Antibody variants against a zinc-ribbon domain protein

The target is a zinc-ribbon domain containing protein from Gammaproteobacteria: MNKVPLNRNEYSQESKRSVGHEFLAAYYEDIKYVCIKCDSEAVFLAQDQKQAYEVRKEYMWIERNLCYICWKQMRAIKAELYRVEREYCENKPKALSNKEFLTQWLGMLDLYPKFGKKANFARIDFVKKHLANNVR

The starting antibody Fv, with heavy (HC) and light (LC) chains each numbered sequentially: VH: QITLKESGPTLVKPTQTLTLTCTFSGFSRSDGVHMDSWIRQPPGKALEWLASIFVFNIKSYNPSLKSRLTVTKDTSKNQVVLTMTNMDPVDTATYYCARLDSNSKIYWGQGTLVTVSS VL: DIQMTQSPSSLSTSVGDRVTITCRASQDVYYYFAWYQQKPGKAPKLLIYDAITLHSGVASRFSGSGSGTDFTFTISSLQPEDVATYFCQQHYGYSWTFGQGTKLEIK

Computed backbone of the complex, before any changes:
């Protein structure tokens, strides 16, 4: 089992005020969890915990629920949703008349919530409406 | 032992389409998740990321090259395929495939030099 | 798009000397950052992942430090076999970007 020394003086102020802060062990240990998207076992490595809590000052009690690869997939979808929104805004008539564009947009809007994120129902309904208009 | 092997043509004429295949071996049959990427390196220059494909078929592309690139996956053959259209002499490079696993480890193929000339 | 600015572009020093190479990311890449060694005609060899973690089989004279936007790679005592080009890389988000490289030579 990997053990990495911890320095609780480097924690964020929010973490230092938490109930469990003063009872921390002398080191981190690997934390096993199950990814909510792919159901595979994942590990939050002791060295990754040290980086998160001591260097980036993340709140130490926030639960991890995606493995690294599923987390990256979630972020790739998010980035693509952002890019597609910009493309739509740059030329709305072109985007709304392009059935392939709208189909890909809807697919990503539907997939994103399966990674534990909130669905954008307003945008889903908007894209569905314009897809229906393109069928006829 | 874990290996990645790039295969495809080593010489391509301008305007032709390049198709490269990466074959993965030595990885377990488990349903482990990963991200597979294609990267190129022109002679004497920096590495340039081209495209990636994830286990759930989510794809991402270098924005400057997106119109020319397609990445696909054949899980039955443990292969990932890159297609790059309208090749030009400036695309002469060593092409690598790579796999990023859930532990942040990256495995690289040996690379294949693709020369684009008339 | 995340830019990686690596310095110096080349370095010539003596066996036994300490070598320091830096990389700056144009935005926060957290710890999703790696250092590579590349010798002519060979694929990149992973030395350090997660910014600071030495890959298995890599000599202890190599180290990495930093997080977020500023990263440092150090060779504590240069050896003849360390002559190579060294690259930084981020894999945060959907894209990968690489530093331009540092060509390390021995005087």
């Amino acid at each position: 089992m990997n053990k990495v020394p911890l320095n609780r003086n480097e924690y964020s102020q929010e973490s230092k005020r938490s109930v469990g802060h003063e009872f921390l062990a002398a080191y981190y240990e690997d934390i096993k969890y199950v990814c909510i998207k792919c159901d595979s076992e994942a590990v939050f490595l002791a060295q990754d915990q040290k980086q998160a809590y001591e260097v980036r000052k993340e709140y130490m009690w926030i639960e991890r629920n995606l493995c690294y690869i599923c987390w990256k997939q979630m972020r790739a979808i998010k980035a693509e949703l952002y890019r597609v929104e910009r493309e739509y805004c740059e030329n709305k008539p072109k985007a709304l008349s392009n059935k392939e564009f709208l189909t890909q947009w809807l697919g990503m809007l539907d997939l994103y919530p399966k990674f534990g994120k909130k669905a954008n129902f307003a945008r889903i309904d908007f894209v569905k409406k314009h897809l229906a208009n393109n069928v006829r | 032992q874990i290996t990645l092997k790039e295969s495809g043509p080593t010489l391509v004429k301008p305007t032709q389409t390049l198709t490269l295949t990466c074959t993965f071996s030595g990885f377990s049959r488990s349903d482990g998740v990963h991200m597979d990427s294609w990267i190129r390196q022109p002679p004497g220059k920096a590495l340039e990321w081209l495209a990636s494909i994830f286990v759930f078929n989510i794809k991402s592309y270098n924005p400057s090259l997106k119109s020319r690139l397609t990445v696909t996956k054949d899980t039955s053959k443990n292969q990932v395929v890159l297609t790059m259209t309208n090749m030009d002499p400036v695309d002469t490079a060593t092409y690598y495939c790579a796999r990023l696993d859930s532990n942040s480890k990256i495995y690289w193929g040996q690379g294949t030099l693709v020369t684009v000339s008339s | 798009d995340i830019q990686m600015t690596q310095s110096p572009s080349s370095l010539s020093t003596s066996v036994g000397d300490r070598v320091t190479i830096t990389c700056r990311a144009s935005q926060d890449v957290y710890y999703y950052f790696a250092w590579y060694q590349q010798k002519p005609g060979k694929a990149p060899k992973l030395l350090i992942y997660d910014a600071i973690t030495l890959h298995s089989g890599v000599a202890s004279r190599f180290s990495g430090s930093g997080s977020g936007t500023d990263f440092t790679f150090t060779i504590s005592s240069l050896q003849p076999e360390d002559v190579a080009t060294y690259f930084c890389q981020q894999h945060y988000g959907y894209s990968w970007t690489f530093g331009q490289g540092t060509k390390l030579e021995i005087k």

Every structure here is predicted, and every outcome is computed from those models rather than measured.

Step 1. With isoleucine in place of HC Met35 and asparagine in place of HC Phe56, the modelled interface deteriorates. In the starting design, which serves as the baseline, Met35 rests against target Lys72, while Phe56 covers target Lys37, Cys38 and Gln73. The variant has no reliable pose, so lost nonpolar packing is only a possible cause. Neither swap is kept.

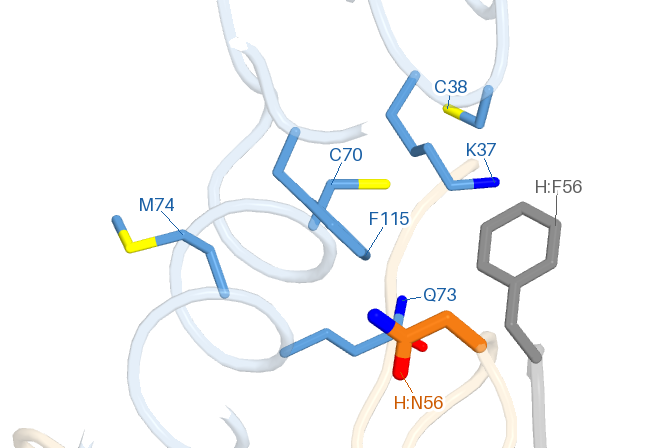
Asparagine in place of HC Phe56 near target Lys37, Cys38 and Gln73, with the old side chain gray, the new one orange and target residues blue. Here and below, any dashes link polar atoms that lie close in one sampled model; the text goes by what most predictions agree on, which may be fewer bonds.

Step 2. Valine in place of HC Phe54, together with tryptophan in place of HC Asp101, is predicted to be damaging. Phe54 lies across a target helix at Lys72, Gln73 and Ala76, whereas Asp101 only grazes target Tyr68 and Ile69. Valine may be too short or tryptophan too bulky, but the variant cannot be placed with confidence. The baseline stands.

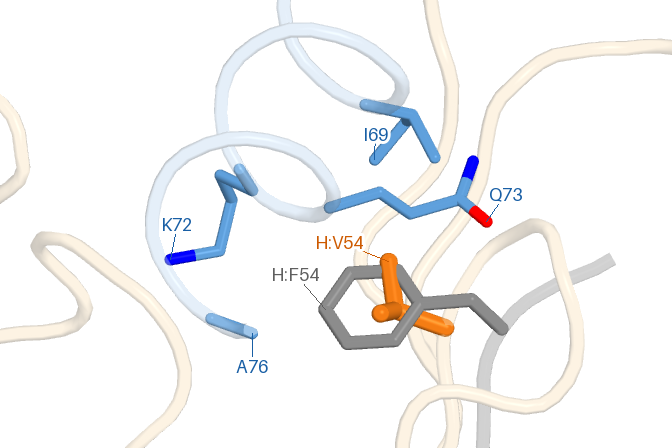
Valine in place of HC Phe54, beside target Lys72, Gln73 and Ala76.

Step 3. Leucine goes in place of HC Phe54 and serine in place of LC Tyr92, and the modelled interface deteriorates. Tyr92 packs against target Trp71 and Arg75 and hydrogen-bonds to the latter. No dependable pose emerges, plausibly because two rings that lie against the same helix disappear at once. Both swaps are dropped.

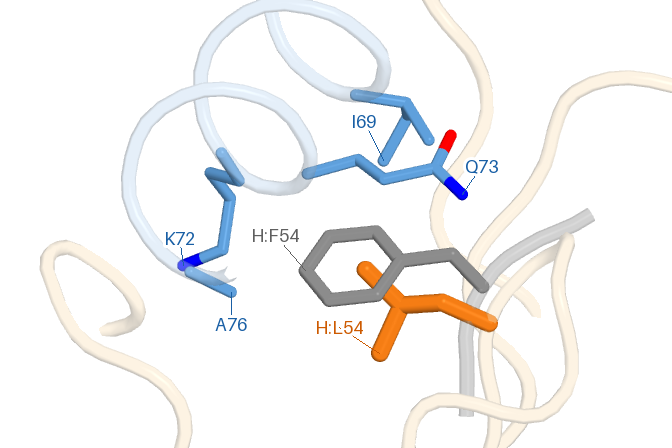
Leucine in place of HC Phe54, with target Ile69, Lys72, Gln73 and Ala76.

Step 4. Pairing glycine in place of HC Asp101 with serine in place of LC Tyr92 is predicted to be damaging. The new contacts are uncertain. Serine probably cannot cover target Trp71 as the ring does, and although Asp101 makes little contact, glycine could loosen the third HC binding loop. The baseline is unchanged.

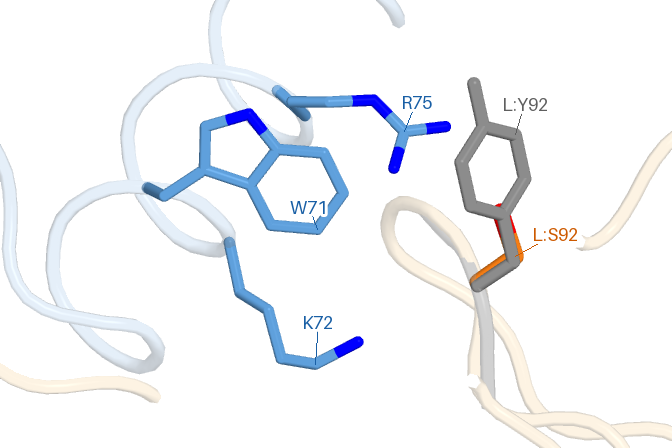
Serine in place of LC Tyr92, near target Trp71, Lys72 and Arg75.

Step 5. With proline in place of HC Ser102 and serine in place of LC Tyr31, the modelled interface improves. Ser102 merely brushes the target, while proline's nonpolar ring settles against target Ile69. Tyr31 leans on target Arg56; its small, polar replacement instead makes side-chain and backbone hydrogen bonds with target Asp48. Either gain may outweigh HC Phe54 losing touch with target Ala76. Both swaps enter the baseline.

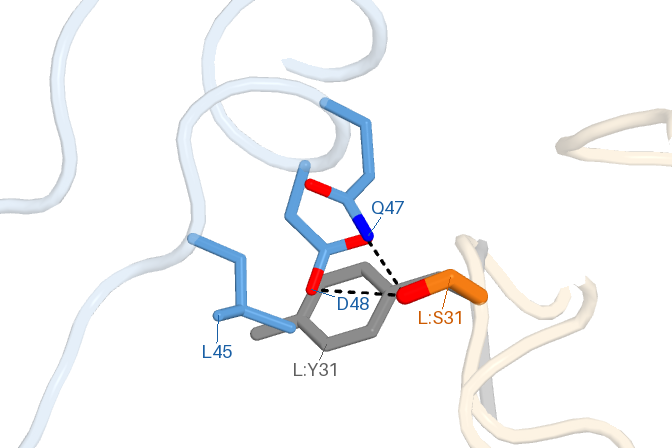
Serine in place of LC Tyr31, beside target Leu45, Gln47 and Asp48.

Step 6. Phenylalanine in place of both LC Tyr32 and LC Tyr92 is predicted to be severely damaging. In the baseline, Tyr32 meets target Tyr68, and Tyr92 meets target Trp71 while forming a backbone hydrogen bond with target Lys72. None of this obviously needs a hydroxyl, and the variant lacks a trustworthy pose, so the contacts leave the result unexplained. The pair is discarded.

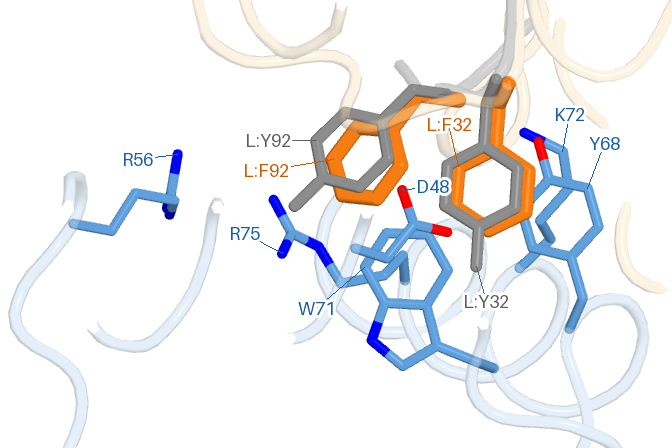
Phenylalanine in place of LC Tyr32 and LC Tyr92, around target Tyr68, Trp71 and Lys72.

Step 7. Given arginine in place of HC Pro102 and serine in place of LC Asp28, the modelled interface deteriorates sharply. Pro102 sits on target Ile69, and Asp28 forms a salt bridge with target Arg56 and a hydrogen bond with target Gln51. No clear pose results, but serine cannot supply that charge, and arginine may suit the nonpolar spot poorly. The baseline holds.

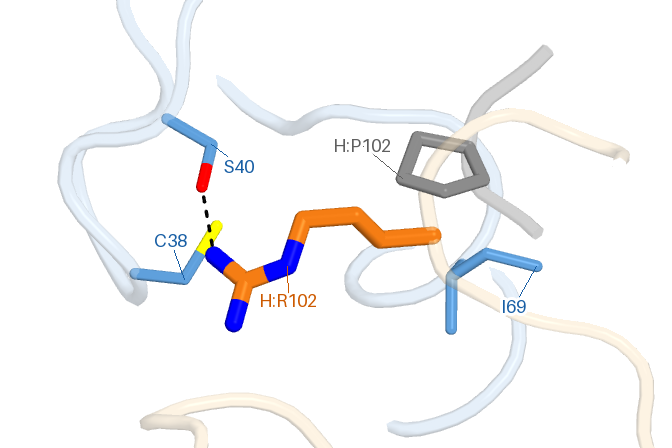
Arginine in place of HC Pro102, near target Cys38, Ser40 and Ile69.

Step 8. Asparagine in place of LC His91, combined with aspartate in place of LC Tyr94, is predicted to be damaging. Asparagine still hydrogen-bonds to target Tyr68 and Lys72, but loses histidine's packing and backbone bond with Tyr68. Tyr94 covers target Ala76 and Ala79, whereas aspartate scarcely reaches Ala79. Either loss could matter, and the pair is set aside.

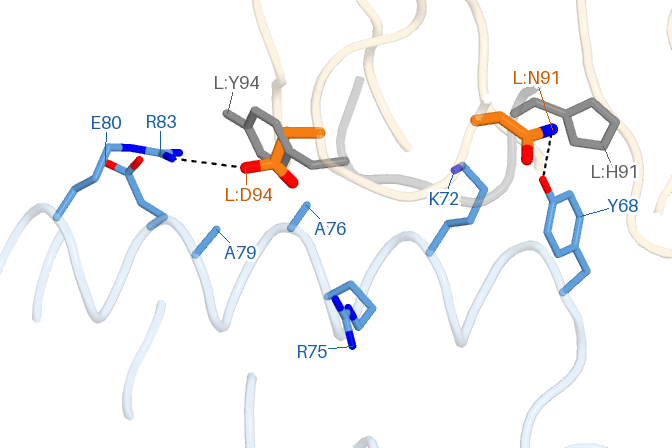
Asparagine in place of LC His91 and aspartate in place of LC Tyr94, with target Tyr68, Lys72, Ala76 and Ala79.

Step 9. With tyrosine in place of HC Leu100 and aspartate in place of LC Tyr94, the modelled interface improves. Aspartate now trades the alanine contacts for a salt bridge with target Arg75. Tyr100 retains leucine's packing against target Tyr68 and Ile69, though both it and HC Met35 lose target Lys72, and HC Phe56 loses target Gln73. The charge pair may compensate, which would point to losing His91 as the trouble in step 8. Both swaps are carried forward.

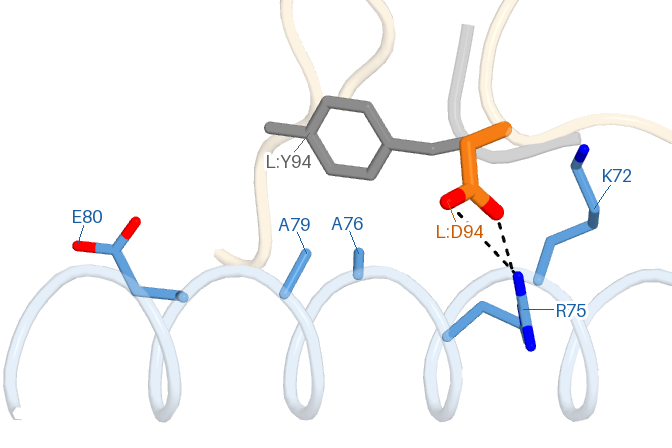
Aspartate in place of LC Tyr94, beside target Arg75, Ala76 and Ala79.

Step 10. Leucine in place of HC His34 and serine in place of HC Ile58 are predicted to be tolerated, with no clear change. Either residue at HC 34 only skims target Ile69. Serine gives up isoleucine's contact with target Leu111 but adds a hydrogen bond to target Gln73, perhaps an even trade. The baseline stays as it is.

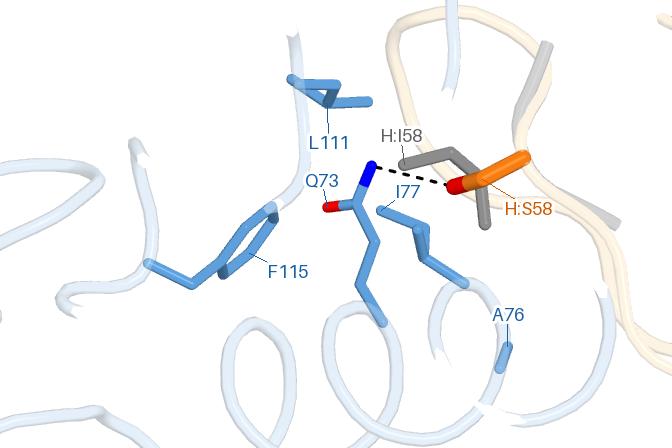
Serine in place of HC Ile58, near target Gln73, Ile77 and Leu111.

Step 11. When serine goes in place of both HC Pro102 and LC Tyr92, the modelled interface deteriorates. HC 102 exchanges packing against target Ile69 for a hydrogen bond to target Ser40. LC 92 keeps its backbone bond with target Lys72 but loses target Trp71 and Arg56, and LC Asp28 parts from target Gln51. New contacts from LC Ser67 to target Gln47 and Asp48 apparently fall short of repaying this. Neither swap is retained.

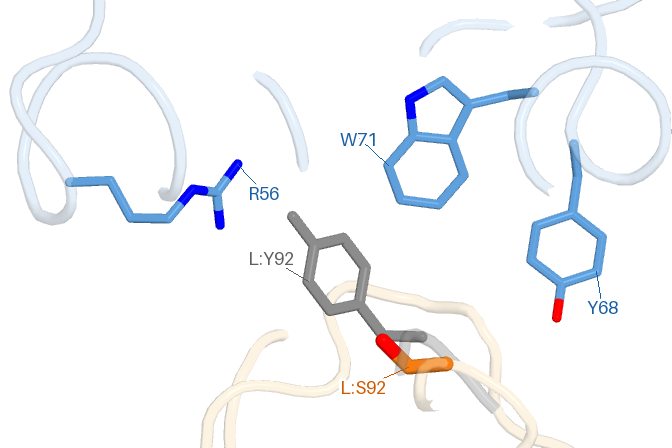
Serine in place of LC Tyr92, with target Arg56, Tyr68 and Trp71.

Step 12. Arginine in place of HC Met35, alongside glutamine in place of HC Val55, is predicted to be damaging. Methionine's packing against target Tyr68 becomes a hydrogen bond, and glutamine gains a backbone bond with target Gln73, which valine hardly reaches. LC Asp94 also gains a salt bridge with target Lys72. These additions do not explain the decline, though partly burying arginine near that lysine could be costly. The baseline remains.

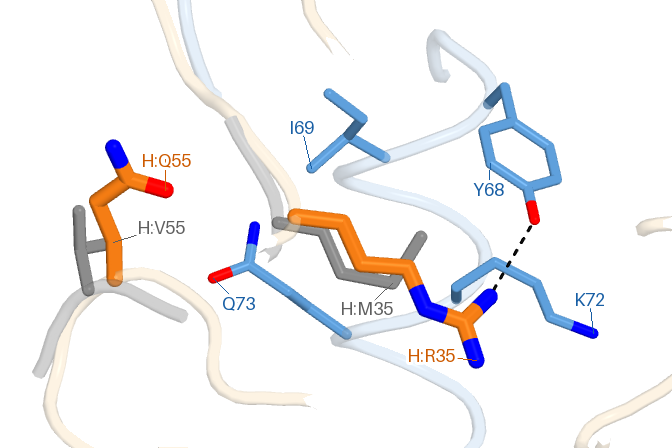
Arginine in place of HC Met35 and glutamine in place of HC Val55, near target Tyr68, Lys72 and Gln73.

Step 13. Leucine returns in place of HC Tyr100, arginine goes in place of LC Tyr32, and the modelled interface improves. Both positions keep their partners: target Tyr68 and Ile69 for the first, Tyr68 for the second. Elsewhere, HC Met35 regains target Lys72, HC Ile58 reaches target Met108, and LC Tyr92 adds a backbone bond with target Tyr68. This suggests a snugger overall fit, attributable to neither swap alone. Both join the baseline.

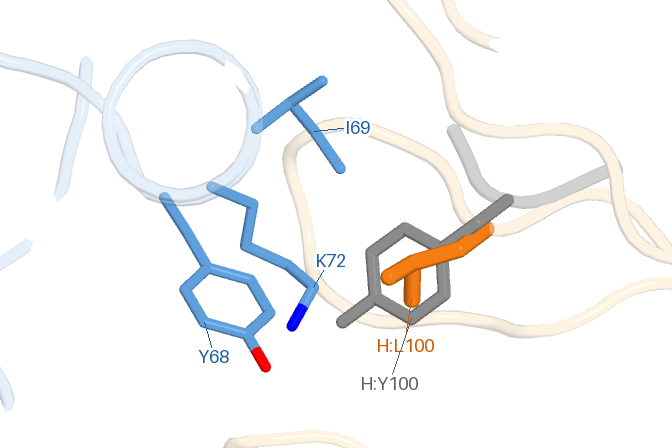
Leucine in place of HC Tyr100, beside target Tyr68, Ile69 and Lys72.

Step 14. Proline in place of HC Gly32 and leucine in place of HC Phe56 leave the modelled interface about level. Glycine's faint contact with target Ser40 vanishes. Phenylalanine rests on target Lys37, whereas leucine lies against target Gln73, Leu111 and Phe115, with a backbone bond to Gln73. One patch seems to substitute for the other, and the swaps are not adopted.

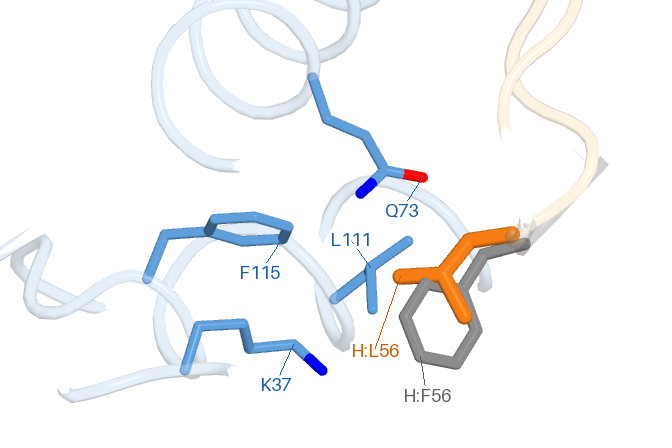
Leucine in place of HC Phe56, among target Lys37, Gln73, Leu111 and Phe115.

Step 15. Arginine in place of LC Tyr30, with asparagine in place of LC Asp94, is predicted to be highly damaging. Tyr30 nestles among target Asp48, Gln51, Ala52 and Arg56 and hydrogen-bonds to target Arg56 and Glu58, while Asp94 by now has no stable partner. Losing the tyrosine is thus the likelier cause, although no reliable pose confirms it. The baseline is retained.

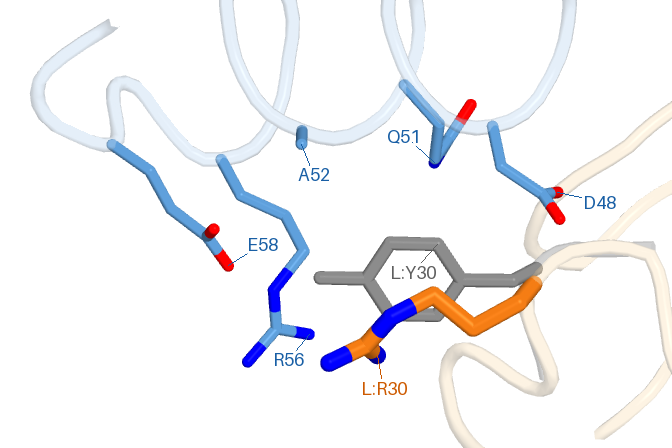
Arginine in place of LC Tyr30, with target Asp48, Gln51, Arg56 and Glu58.

Step 16. With alanine in place of HC His34 and valine in place of LC Arg32, the modelled interface deteriorates greatly. Alanine stays marginal to target Ile69, and valine still touches target Tyr68. LC Tyr92 loses its backbone bond with that tyrosine, but this hardly accounts for so large a drop. Both swaps are left behind.

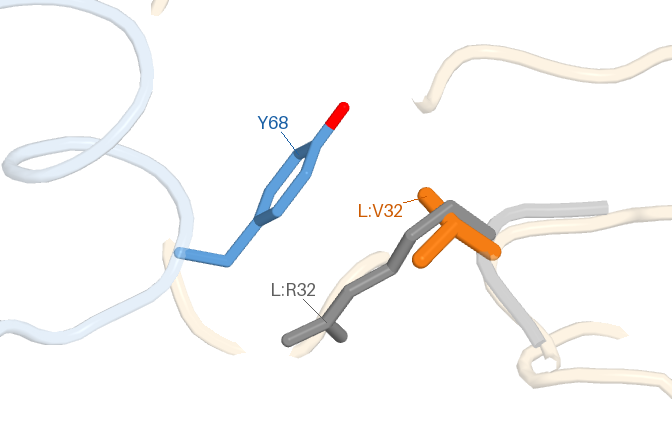
Valine in place of LC Arg32, beside target Tyr68.

The best design overall is the baseline from step 13: VH: QITLKESGPTLVKPTQTLTLTCTFSGFSRSDGVHMDSWIRQPPGKALEWLASIFVFNIKSYNPSLKSRLTVTKDTSKNQVVLTMTNMDPVDTATYYCARLDPNSKIYWGQGTLVTVSS VL: DIQMTQSPSSLSTSVGDRVTITCRASQDVYSRFAWYQQKPGKAPKLLIYDAITLHSGVASRFSGSGSGTDFTFTISSLQPEDVATYFCQQHYGDSWTFGQGTKLEIK

It differs from the start by HC Pro102 and LC Ser31, Arg32 and Asp94. Its modelled interface ranks far above the starting one, though it is predicted with only moderate confidence.

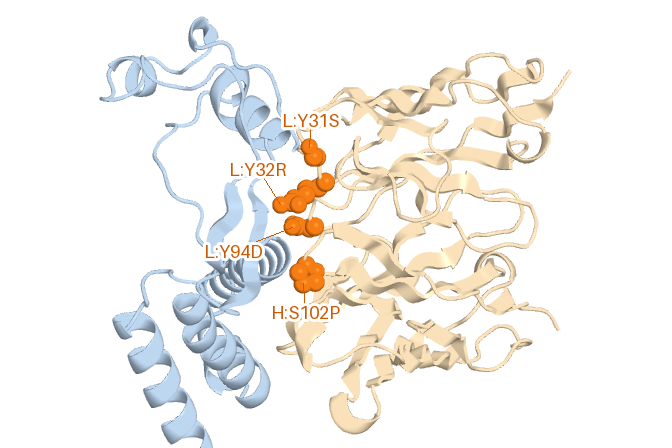
The whole final complex, with the target pale blue, the binder pale orange and side chains that differ from the start as orange spheres.

The predictions favor nonpolar cover for the target helix from Tyr68 to Ile77, bearing in mind that paired swaps make each preference an inference. HC Val33, Phe54, Leu100 and Pro102 surround target Ile69, HC Met35 meets target Lys72, and HC Ile58 reaches target Ile77. Rings appear preferred at LC His91 and Tyr92, which lie against target Tyr68 and Trp71 amid backbone hydrogen bonds. At LC 32, designs with long arginine or tyrosine fare better than those with valine or phenylalanine.

On the target's polar patch from Gln47 to Glu58, the models favor an acid at LC 28, tyrosine at LC 30 and a small hydrogen-bonding residue at LC 31. HC 56 and 58 allow some variation, and LC Asp94 has no steady final contact. The predictions argue against shrinking HC Phe54 or LC Tyr92, placing arginine at HC 35, HC 102 or LC 30, and trading central packing for extra hydrogen bonds.